The target is a putative MarR family transcriptional regulator from Pseudomonas resinovorans. Its site is mostly helical and mixes aromatic and aliphatic side chains with several arginines.

Target sequence: MRVDAMEIISAPKPGASKKSKTSSKTESKILKDVNWEQRLGFLMHDVSRLRRTVFDEFMKPLGVTRSQWWVLACVSRHDGMTQSDVANMLEIGKAALGSLIDRLEESELVVRGSDAVDRRVKRIYLSDKGKQLIRTMTAESNEMSERILEGLSQTERQQFVDLLSRVKQNLLHIKREMPALANDASDID

Starting 65-residue minibinder: MDKDELAQFLKEKAKEGDMTPVEKEALEFIIKIEKEQGPSGELSEEQEIKLQGYYLAIQMIYYNS

Modelled complex:
Amino acid sequence: MRVDAMEIISAPKPGASKKSKTSSKTESKILKDVNWEQRLGFLMHDVSRLRRTVFDEFMKPLGVTRSQWWVLACVSRHDGMTQSDVANMLEIGKAALGSLIDRLEESELVVRGSDAVDRRVKRIYLSDKGKQLIRTMTAESNEMSERILEGLSQTERQQFVDLLSRVKQNLLHIKREMPALANDASDID
Amino acid sequence: MDKDELAQFLKEKAKEGDMTPVEKEALEFIIKIEKEQGPSGELSEEQEIKLQGYYLAIQMIYYNS
Repeated sequence: MRVDAMEIISAPKPGASKKSKTSSKTESKILKDVNWEQRLGFLMHDVSRLRRTVFDEFMKPLGVTRSQWWVLACVSRHDGMTQSDVANMLEIGKAALGSLIDRLEESELVVRGSDAVDRRVKRIYLSDKGKQLIRTMTAESNEMSERILEGLSQTERQQFVDLLSRVKQNLLHIKREMPALANDASDID
Repeated sequence: MDKDELAQFLKEKAKEGDMTPVEKEALEFIIKIEKEQGPSGELSEEQEIKLQGYYLAIQMIYYNS
């Protein structure tokens, strides 16, 4: 509602009536109208884009592709899941997953095992080497996060989180009031 | 992100109704640990690896879109 309904109403406020005052009030209002949302929106977009780029470069030395990352993260959460179920969870084709699992097994990061009930079913387990890689991936991600925030004090980091959280709450509130985005709870009633 | 920080983040998202399936699973896992061992209990190796898997999956979600 705020964005194009803008601030709820574009109607003049009592003290902002241009009919009752000189043109100097209009000039003062123009000088006040810094579009903070646009300024912050460009910055937030750039920060998000650069974080993704930095993430990719930071993880490159680990030798883990994005596809392998998804598989490893899935198997660490669901050790012993069937190969078919992993493919379904990751929404990739069974042949593509089979190739990824073959390469991960060749690197000794996962192990295929037979199902206890149906020996034809193959289950995917994280190896000890795979567990160590998960630990390394986690540690590198934590290090990247610290480097991104380098030079910010504890107080500054907390303030940053608090301010972003308040903006997030405003966006959630606006979303709830929009008929197209809400559950149609209709606070308008 | 350690267990307590992840838990606080996910609990806040649950109140807001803005959770992915992986985030819901992660929160359920953390709550289960807290019920069984208390908030300060040491994680087993198995629990630690699962928690790290949730963390890595959630990071990839946010960095992919």

The binder engages the site mainly through its third helix. All structures and outcomes here come from computational prediction, not measurement. Substitutions always refer to the binder, and the residues they contact belong to the target.

Trial 1 is M60W+N64Y. The binder's Met60 rests against Phe55, Trp69 and Trp70, and its Asn64 hydrogen-bonds to Arg66. Against the starting design, the computed outcome is positive for binding, and both substitutions carry forward. Trp60 retains the tryptophan contacts and hydrogen-bonds to Arg66's backbone. Tyr64 spreads across Arg52, Phe55, Asp56 and Arg66, hydrogen-bonding to Asp56. Both rings plausibly help by combining buried surface with a polar anchor.

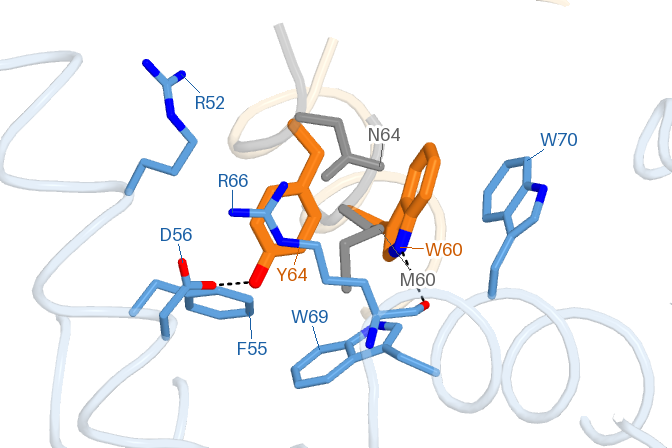
M60W+N64Y near target Asp56, Arg66, Trp69 and Trp70, with old side chains gray, new ones orange and target residues blue. The close-ups each come from a single predicted structure, whose polar contacts are dashed; the text follows the consensus of the predictions, so the two can differ.

Trial 2, Y55N+W60D, replaces that Trp60 along with the binder's Tyr55, which touches Thr138 and hydrogen-bonds to Ser141 and Asn142. The predicted hold on the target loosens. Asn55 finds no lasting partner, while Asp60 forms a salt bridge with Arg66 and a hydrogen bond to Trp70. These polar links may not repay the lost aromatic surface.

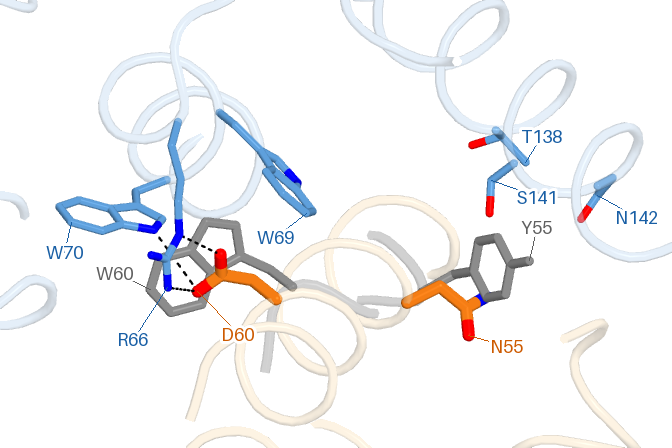
Y55N+W60D with target Arg66, Trp69, Trp70 and Asn142.

Trial 3 is E25L+L56Y+A57I. The binder's Glu25 hydrogen-bonds to His78, Leu56 nestles among Trp69, Ile134 and Met137, and Ala57 grazes Trp70, Ala73 and Arg77. This variant is predicted to stick far worse than the best design so far. It cannot be placed reliably, so crowding by the larger side chains is only a guess.

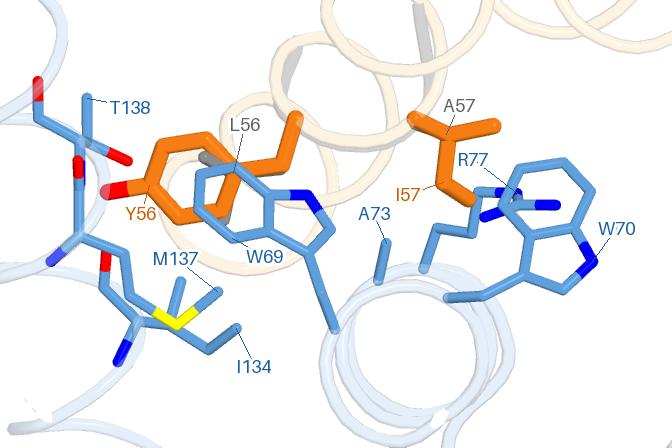
L56Y and A57I laid onto the earlier pose, near target Trp69, Ala73 and Ile134.

Trial 4, I49D+W60M+Y64N, reverses the first trial and changes the binder's Ile49, which lies against Ser76, Lys131 and Arg135. The variant is dropped, with far worse predicted binding. Asp49 forms salt bridges to Lys131 and Arg135, but the binder's Glu45 loses its own to Arg135. Giving up both rings probably adds to the cost.

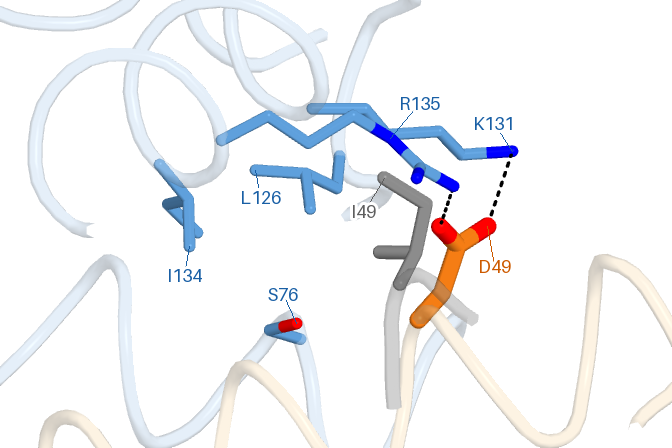
I49D with target Ser76, Lys131 and Arg135.

Trial 5, A57Q+Y64N, alters the lightly engaged Ala57 and the binder's Tyr64, partner of Asp56. The modelled consequence is weakened binding. Gln57 touches Ala73 and hydrogen-bonds to Arg77, while Asn64 reaches only Arg66. The new bond apparently cannot replace the tyrosine's broad coverage.

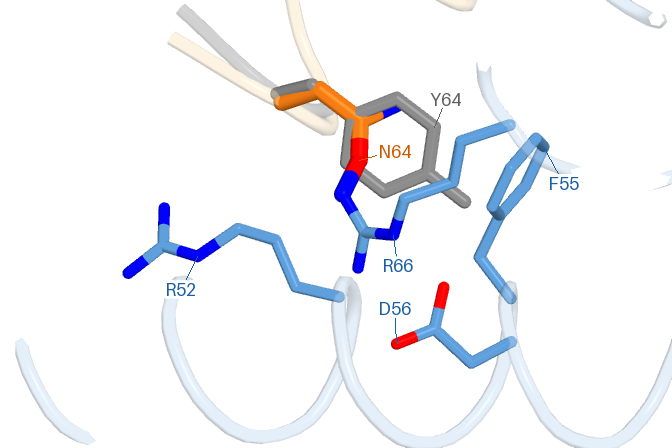
Y64N with target Arg52, Phe55, Asp56 and Arg66.

Trial 6, I49D+W60M, again removes the binder's Ile49 from beside Lys131 and its Trp60 from the target's tryptophans. Affinity is estimated to be lower than that of the best design so far. Asp49 forms the same salt bridges as before, and Met60 lacks the backbone bond to Arg66. The decline is milder than in trial 4, which differs only by Y64N, so Tyr64 appears valuable in itself.

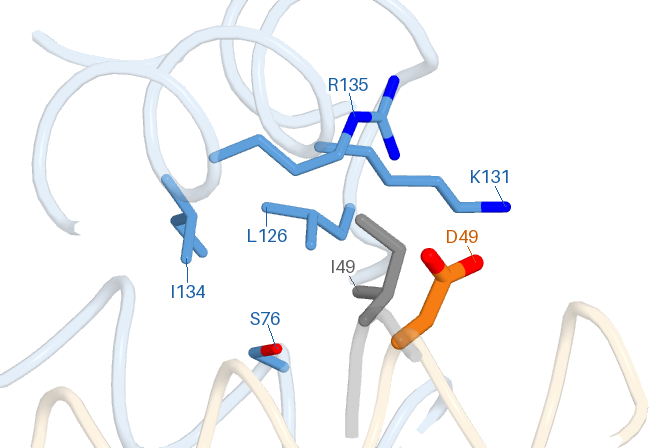
I49D beside target Lys131, Ile134 and Arg135.

Trial 7 is E16F+K50E+Y63H. The binder's Glu16 pairs with Lys168 and Gln169, Lys50 leans on Arg77, and Tyr63 contacts Arg51, Arg52, Phe55 and Met144. The computed outcome is flat for binding, and nothing is adopted. Phe16 meets Gln169 and Leu172, Glu50 stays against Arg77, and His63 keeps only Phe55. The lost polar bonds may be dispensable, or gains and losses may cancel.

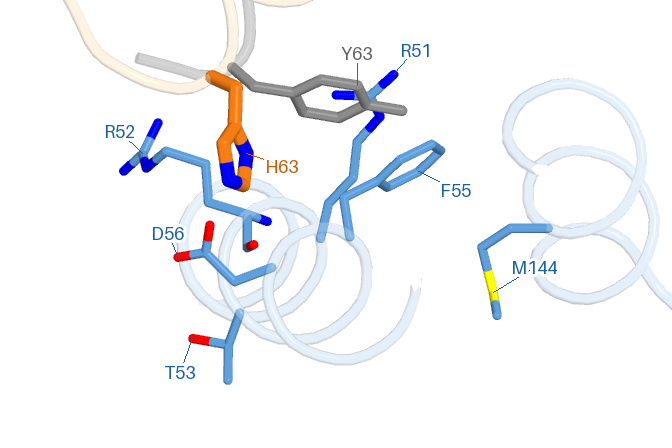
Y63H with target Arg51, Arg52, Phe55 and Met144.

Trial 8, E48G+Y55N+Y64H, changes the binder's Glu48, which skims Arg135, and its tyrosines facing Asn142 and Asp56. The modelled hold loosens. Gly48 and Asn55 make no consistent contact, and His64 still bonds to Asp56 but misses Arg66. That bond alone seems insufficient, though glycine could also destabilize the helix.

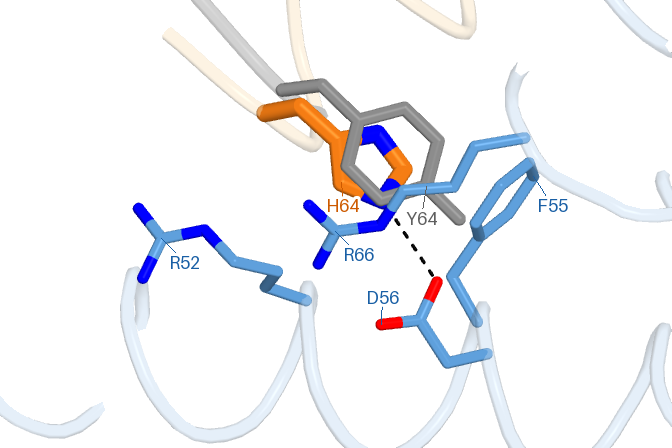
Y64H with target Arg52, Phe55, Asp56 and Arg66.

In trial 9, Q59N+Y64M, the binder's Gln59 starts out hydrogen-bonded to Ser141, and its Tyr64 to Asp56. The variant is expected to stick worse than the best design so far. The shorter Asn59 hardly reaches Ser141, while Met64 contacts Arg66 and Trp69 but leaves Arg52 and Asp56. Either loss could be responsible.

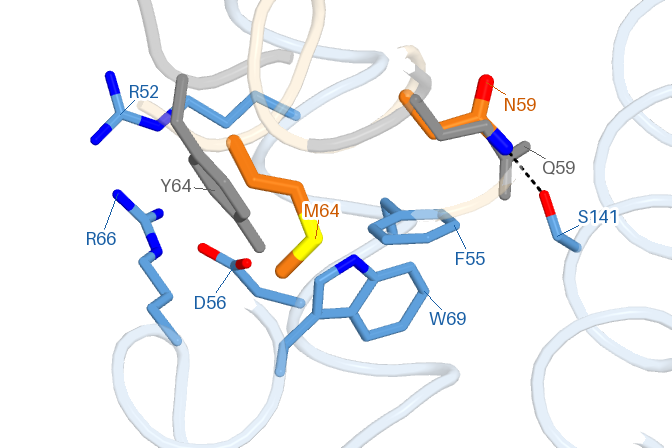
Q59N+Y64M with target Asp56, Arg66, Trp69 and Ser141.

Trial 10, K50I+G53A, concerns the binder's Lys50, against Arg77, and Gly53, which brushes Ala73, Ser76 and Arg77. Predicted binding is far worse, and the variant is discarded. Ile50 meets Ser76 and Arg77, Ala53 meets Trp69, Ala73 and Ile134, and the whole binder shifts. Added bulk may disturb a close approach between helices.

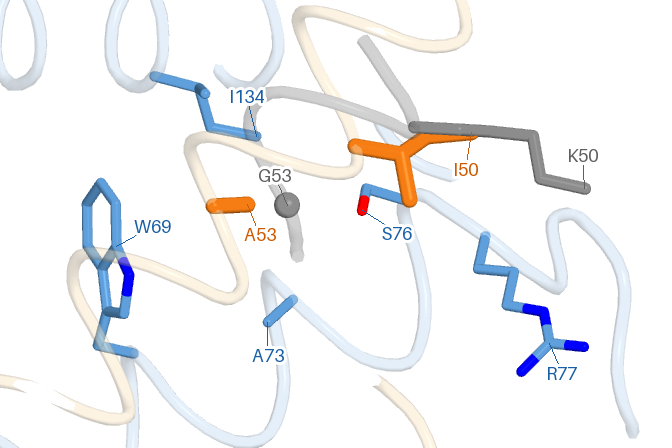
K50I+G53A with target Ala73, Ser76, Arg77 and Ile134.

Trial 11 is Y55L+L56I+Y64N. The binder's Tyr55 bonds to Ser141 and Asn142, Leu56 to Trp69 through a backbone hydrogen bond, and Tyr64 to Asp56. The computed consequence is greatly weakened binding. Leu55 has no regular partner, Ile56 keeps its hydrophobic neighbours but loses the backbone bond, and Asn64 reaches only Arg66. Isoleucine, branched close to the backbone, may suit this helix poorly, compounding the loss of Tyr64.

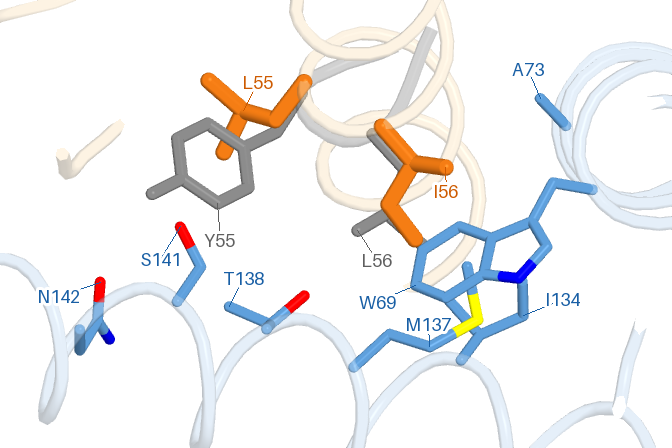
Y55L and L56I with target Trp69, Ile134, Met137 and Asn142.

Trial 12, L56I+Y64A, revisits the binder's leucine beside Trp69 and its tyrosine beside Asp56. Estimated affinity is far lower than that of the best design so far. Ile56 again lacks the backbone bond, and Ala64 scarcely reaches Arg66. Tyr55 is still present, so a large decline does not require its removal.

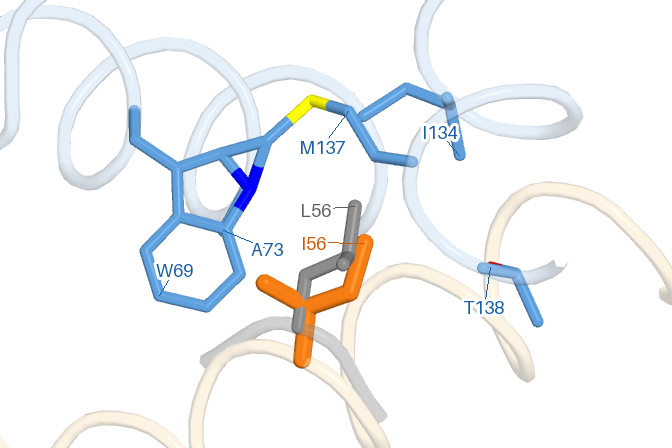
L56I with target Trp69, Ile134 and Met137.

Trial 13, V22W+Y64E, changes the binder's Val22, at the fringe of Arg77, and Tyr64, which spans Arg52 and Arg66. The computed outcome is strongly negative for binding. Trp22 lies against Trp70 and Arg77, but Glu64 only skims its neighbouring arginines. Opposite charge does not guarantee a salt bridge, and the target's Asp56 may repel the glutamate.

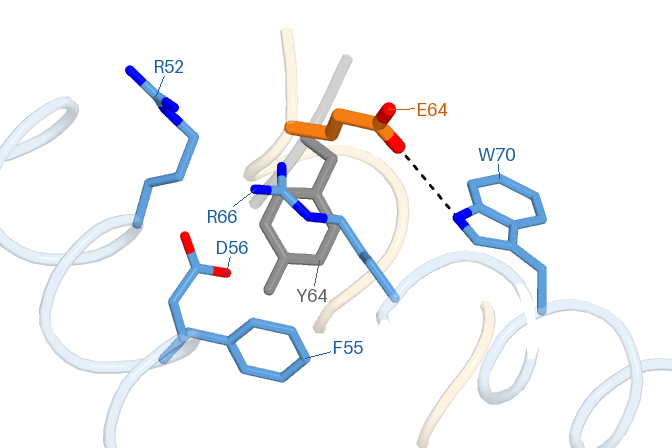
Y64E with target Arg52, Asp56 and Arg66.

Trial 14 is Q52M+Q59M. The binder's Gln52 lies along Ile134, Arg135 and Thr138, and its Gln59 hydrogen-bonds to Ser141. The predicted hold tightens, and both substitutions carry forward. Met52 keeps the same neighbours, while Met59 trades the hydrogen bond for contact with Phe55 and Ser141. Methionine offers similar reach without a polar amide to bury, which may help at either position.

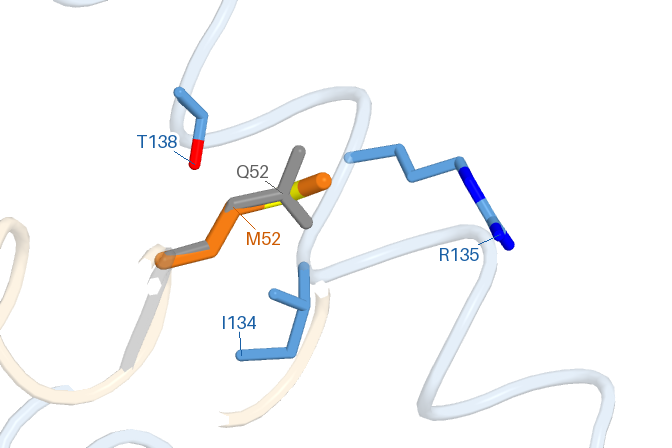
Q52M with target Ile134, Arg135 and Thr138.

Trial 15 is K11E+Y55L+Y63I. The binder's Lys11 has no stable partner, Tyr55 contacts Thr138 and Asn142, and Tyr63 contacts Arg51, Arg52, Phe55 and Met144. The variant is predicted to stick better than the best design so far, and all three substitutions carry forward. Glu11 remains unengaged, Leu55 just grazes Thr138, and Ile63 fits against Arg51, Arg52 and Phe55. These contacts do not explain the gain, but both tyrosines appear replaceable.

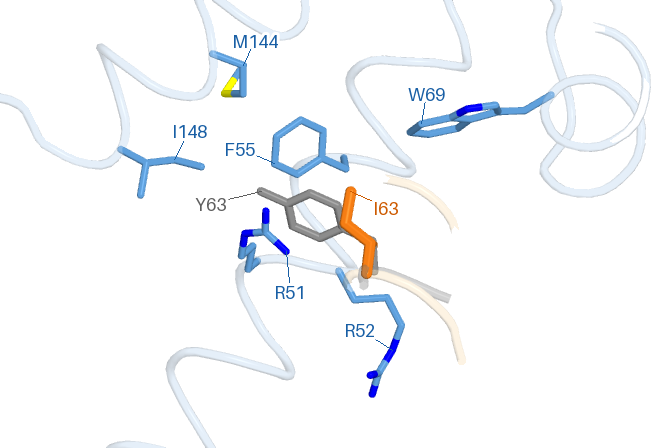
Y63I with target Arg51, Arg52, Phe55 and Met144.

Trial 16, E25F+K50G, removes the binder's Glu25, bonded to His78, and Lys50, resting on Arg77. The variant is dropped, as modelled binding is far worse. Phe25 finds Met81 and Met89, Gly50 hardly meets Ser76, and the binder shifts, losing the Leu56 backbone bond. The new hydrophobic contact may come at the expense of the main helix's fit.

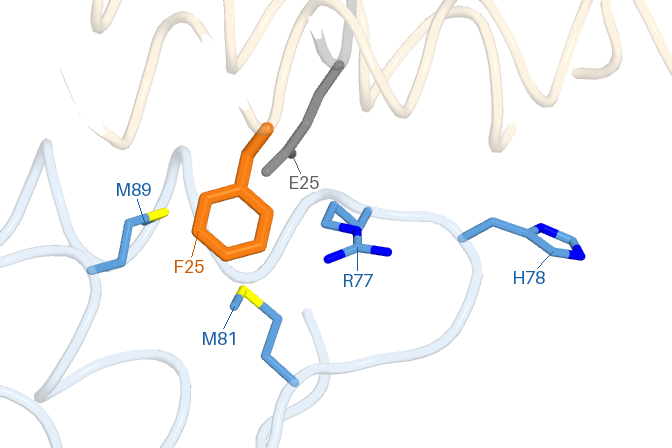
E25F with target His78, Met81 and Met89.

Trial 17, G53I+Y54E, changes the binder's Gly53, close to Ala73, Ser76 and Arg77, and Tyr54, against Arg77. The predicted consequence is weakened binding. Ile53 presses against those residues and Ile134, and Glu54 forms a salt bridge with Arg77, but the binder's Ile49 and Lys50 lose contacts. As in trial 10, a side chain at position 53 may wedge the helices apart.

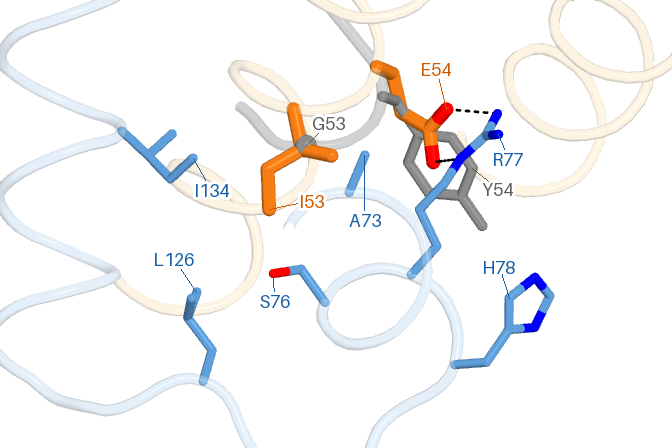
G53I+Y54E with target Ala73, Ser76, Arg77 and Ile134.

Trial 18 is A57Q+Y64Q. The binder's Ala57 sits lightly by Trp70, Ala73 and Arg77, and Tyr64 now covers Arg52, Asp56, Arg66 and Trp69. Affinity is estimated to be far lower than that of the best design so far. Gln57 again hydrogen-bonds to Arg77, but Gln64 only brushes Arg52 and Arg66. Losing the ring is the likelier cause.

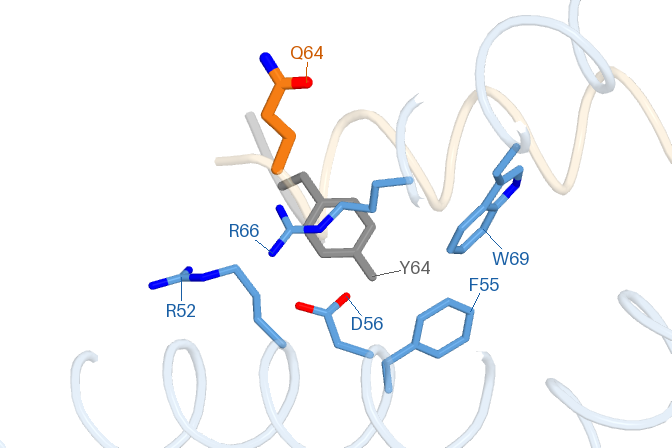
Y64Q with target Arg52, Asp56, Arg66 and Trp69.

The overall best design comes from trial 15 and carries K11E+Q52M+Y55L+Q59M+M60W+Y63I+N64Y. Its interface is modelled with confidence, and its predicted binding is far better than at the start.

Final sequence: MDKDELAQFLEEKAKEGDMTPVEKEALEFIIKIEKEQGPSGELSEEQEIKLMGYLLAIMWIYIYS

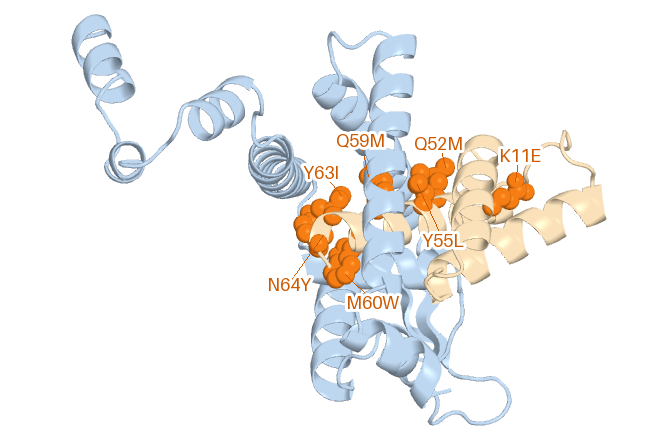
The final complex, with the target pale blue, the binder pale orange and side chains that differ from the start as orange spheres.

For this target, the predictions favor a largely hydrophobic helical face with well-placed polar anchors. Tyrosine at binder position 64 has the best support, covering the target's Arg52 and Arg66 while bonding to Asp56; every variant replacing it fares worse. Position 60 favors tryptophan against Trp69 and Trp70, and position 56 leucine among Trp69, Ile134 and Met137. Nonpolar side chains also suit the binder's Ile49, Met52, Met59 and Ile63, although none is tested alone. Around this core, the binder's Glu16, Glu45 and Glu48 pair with target lysines and arginines, and Glu25 bonds to His78.

The predictions argue against adding bulk at binder position 53, replacing its Leu56, or trading hydrophobic contacts for acidic residues at positions 49, 54, 60 and 64. Even beside the target's arginines, a new salt bridge is not enough to expect tighter binding.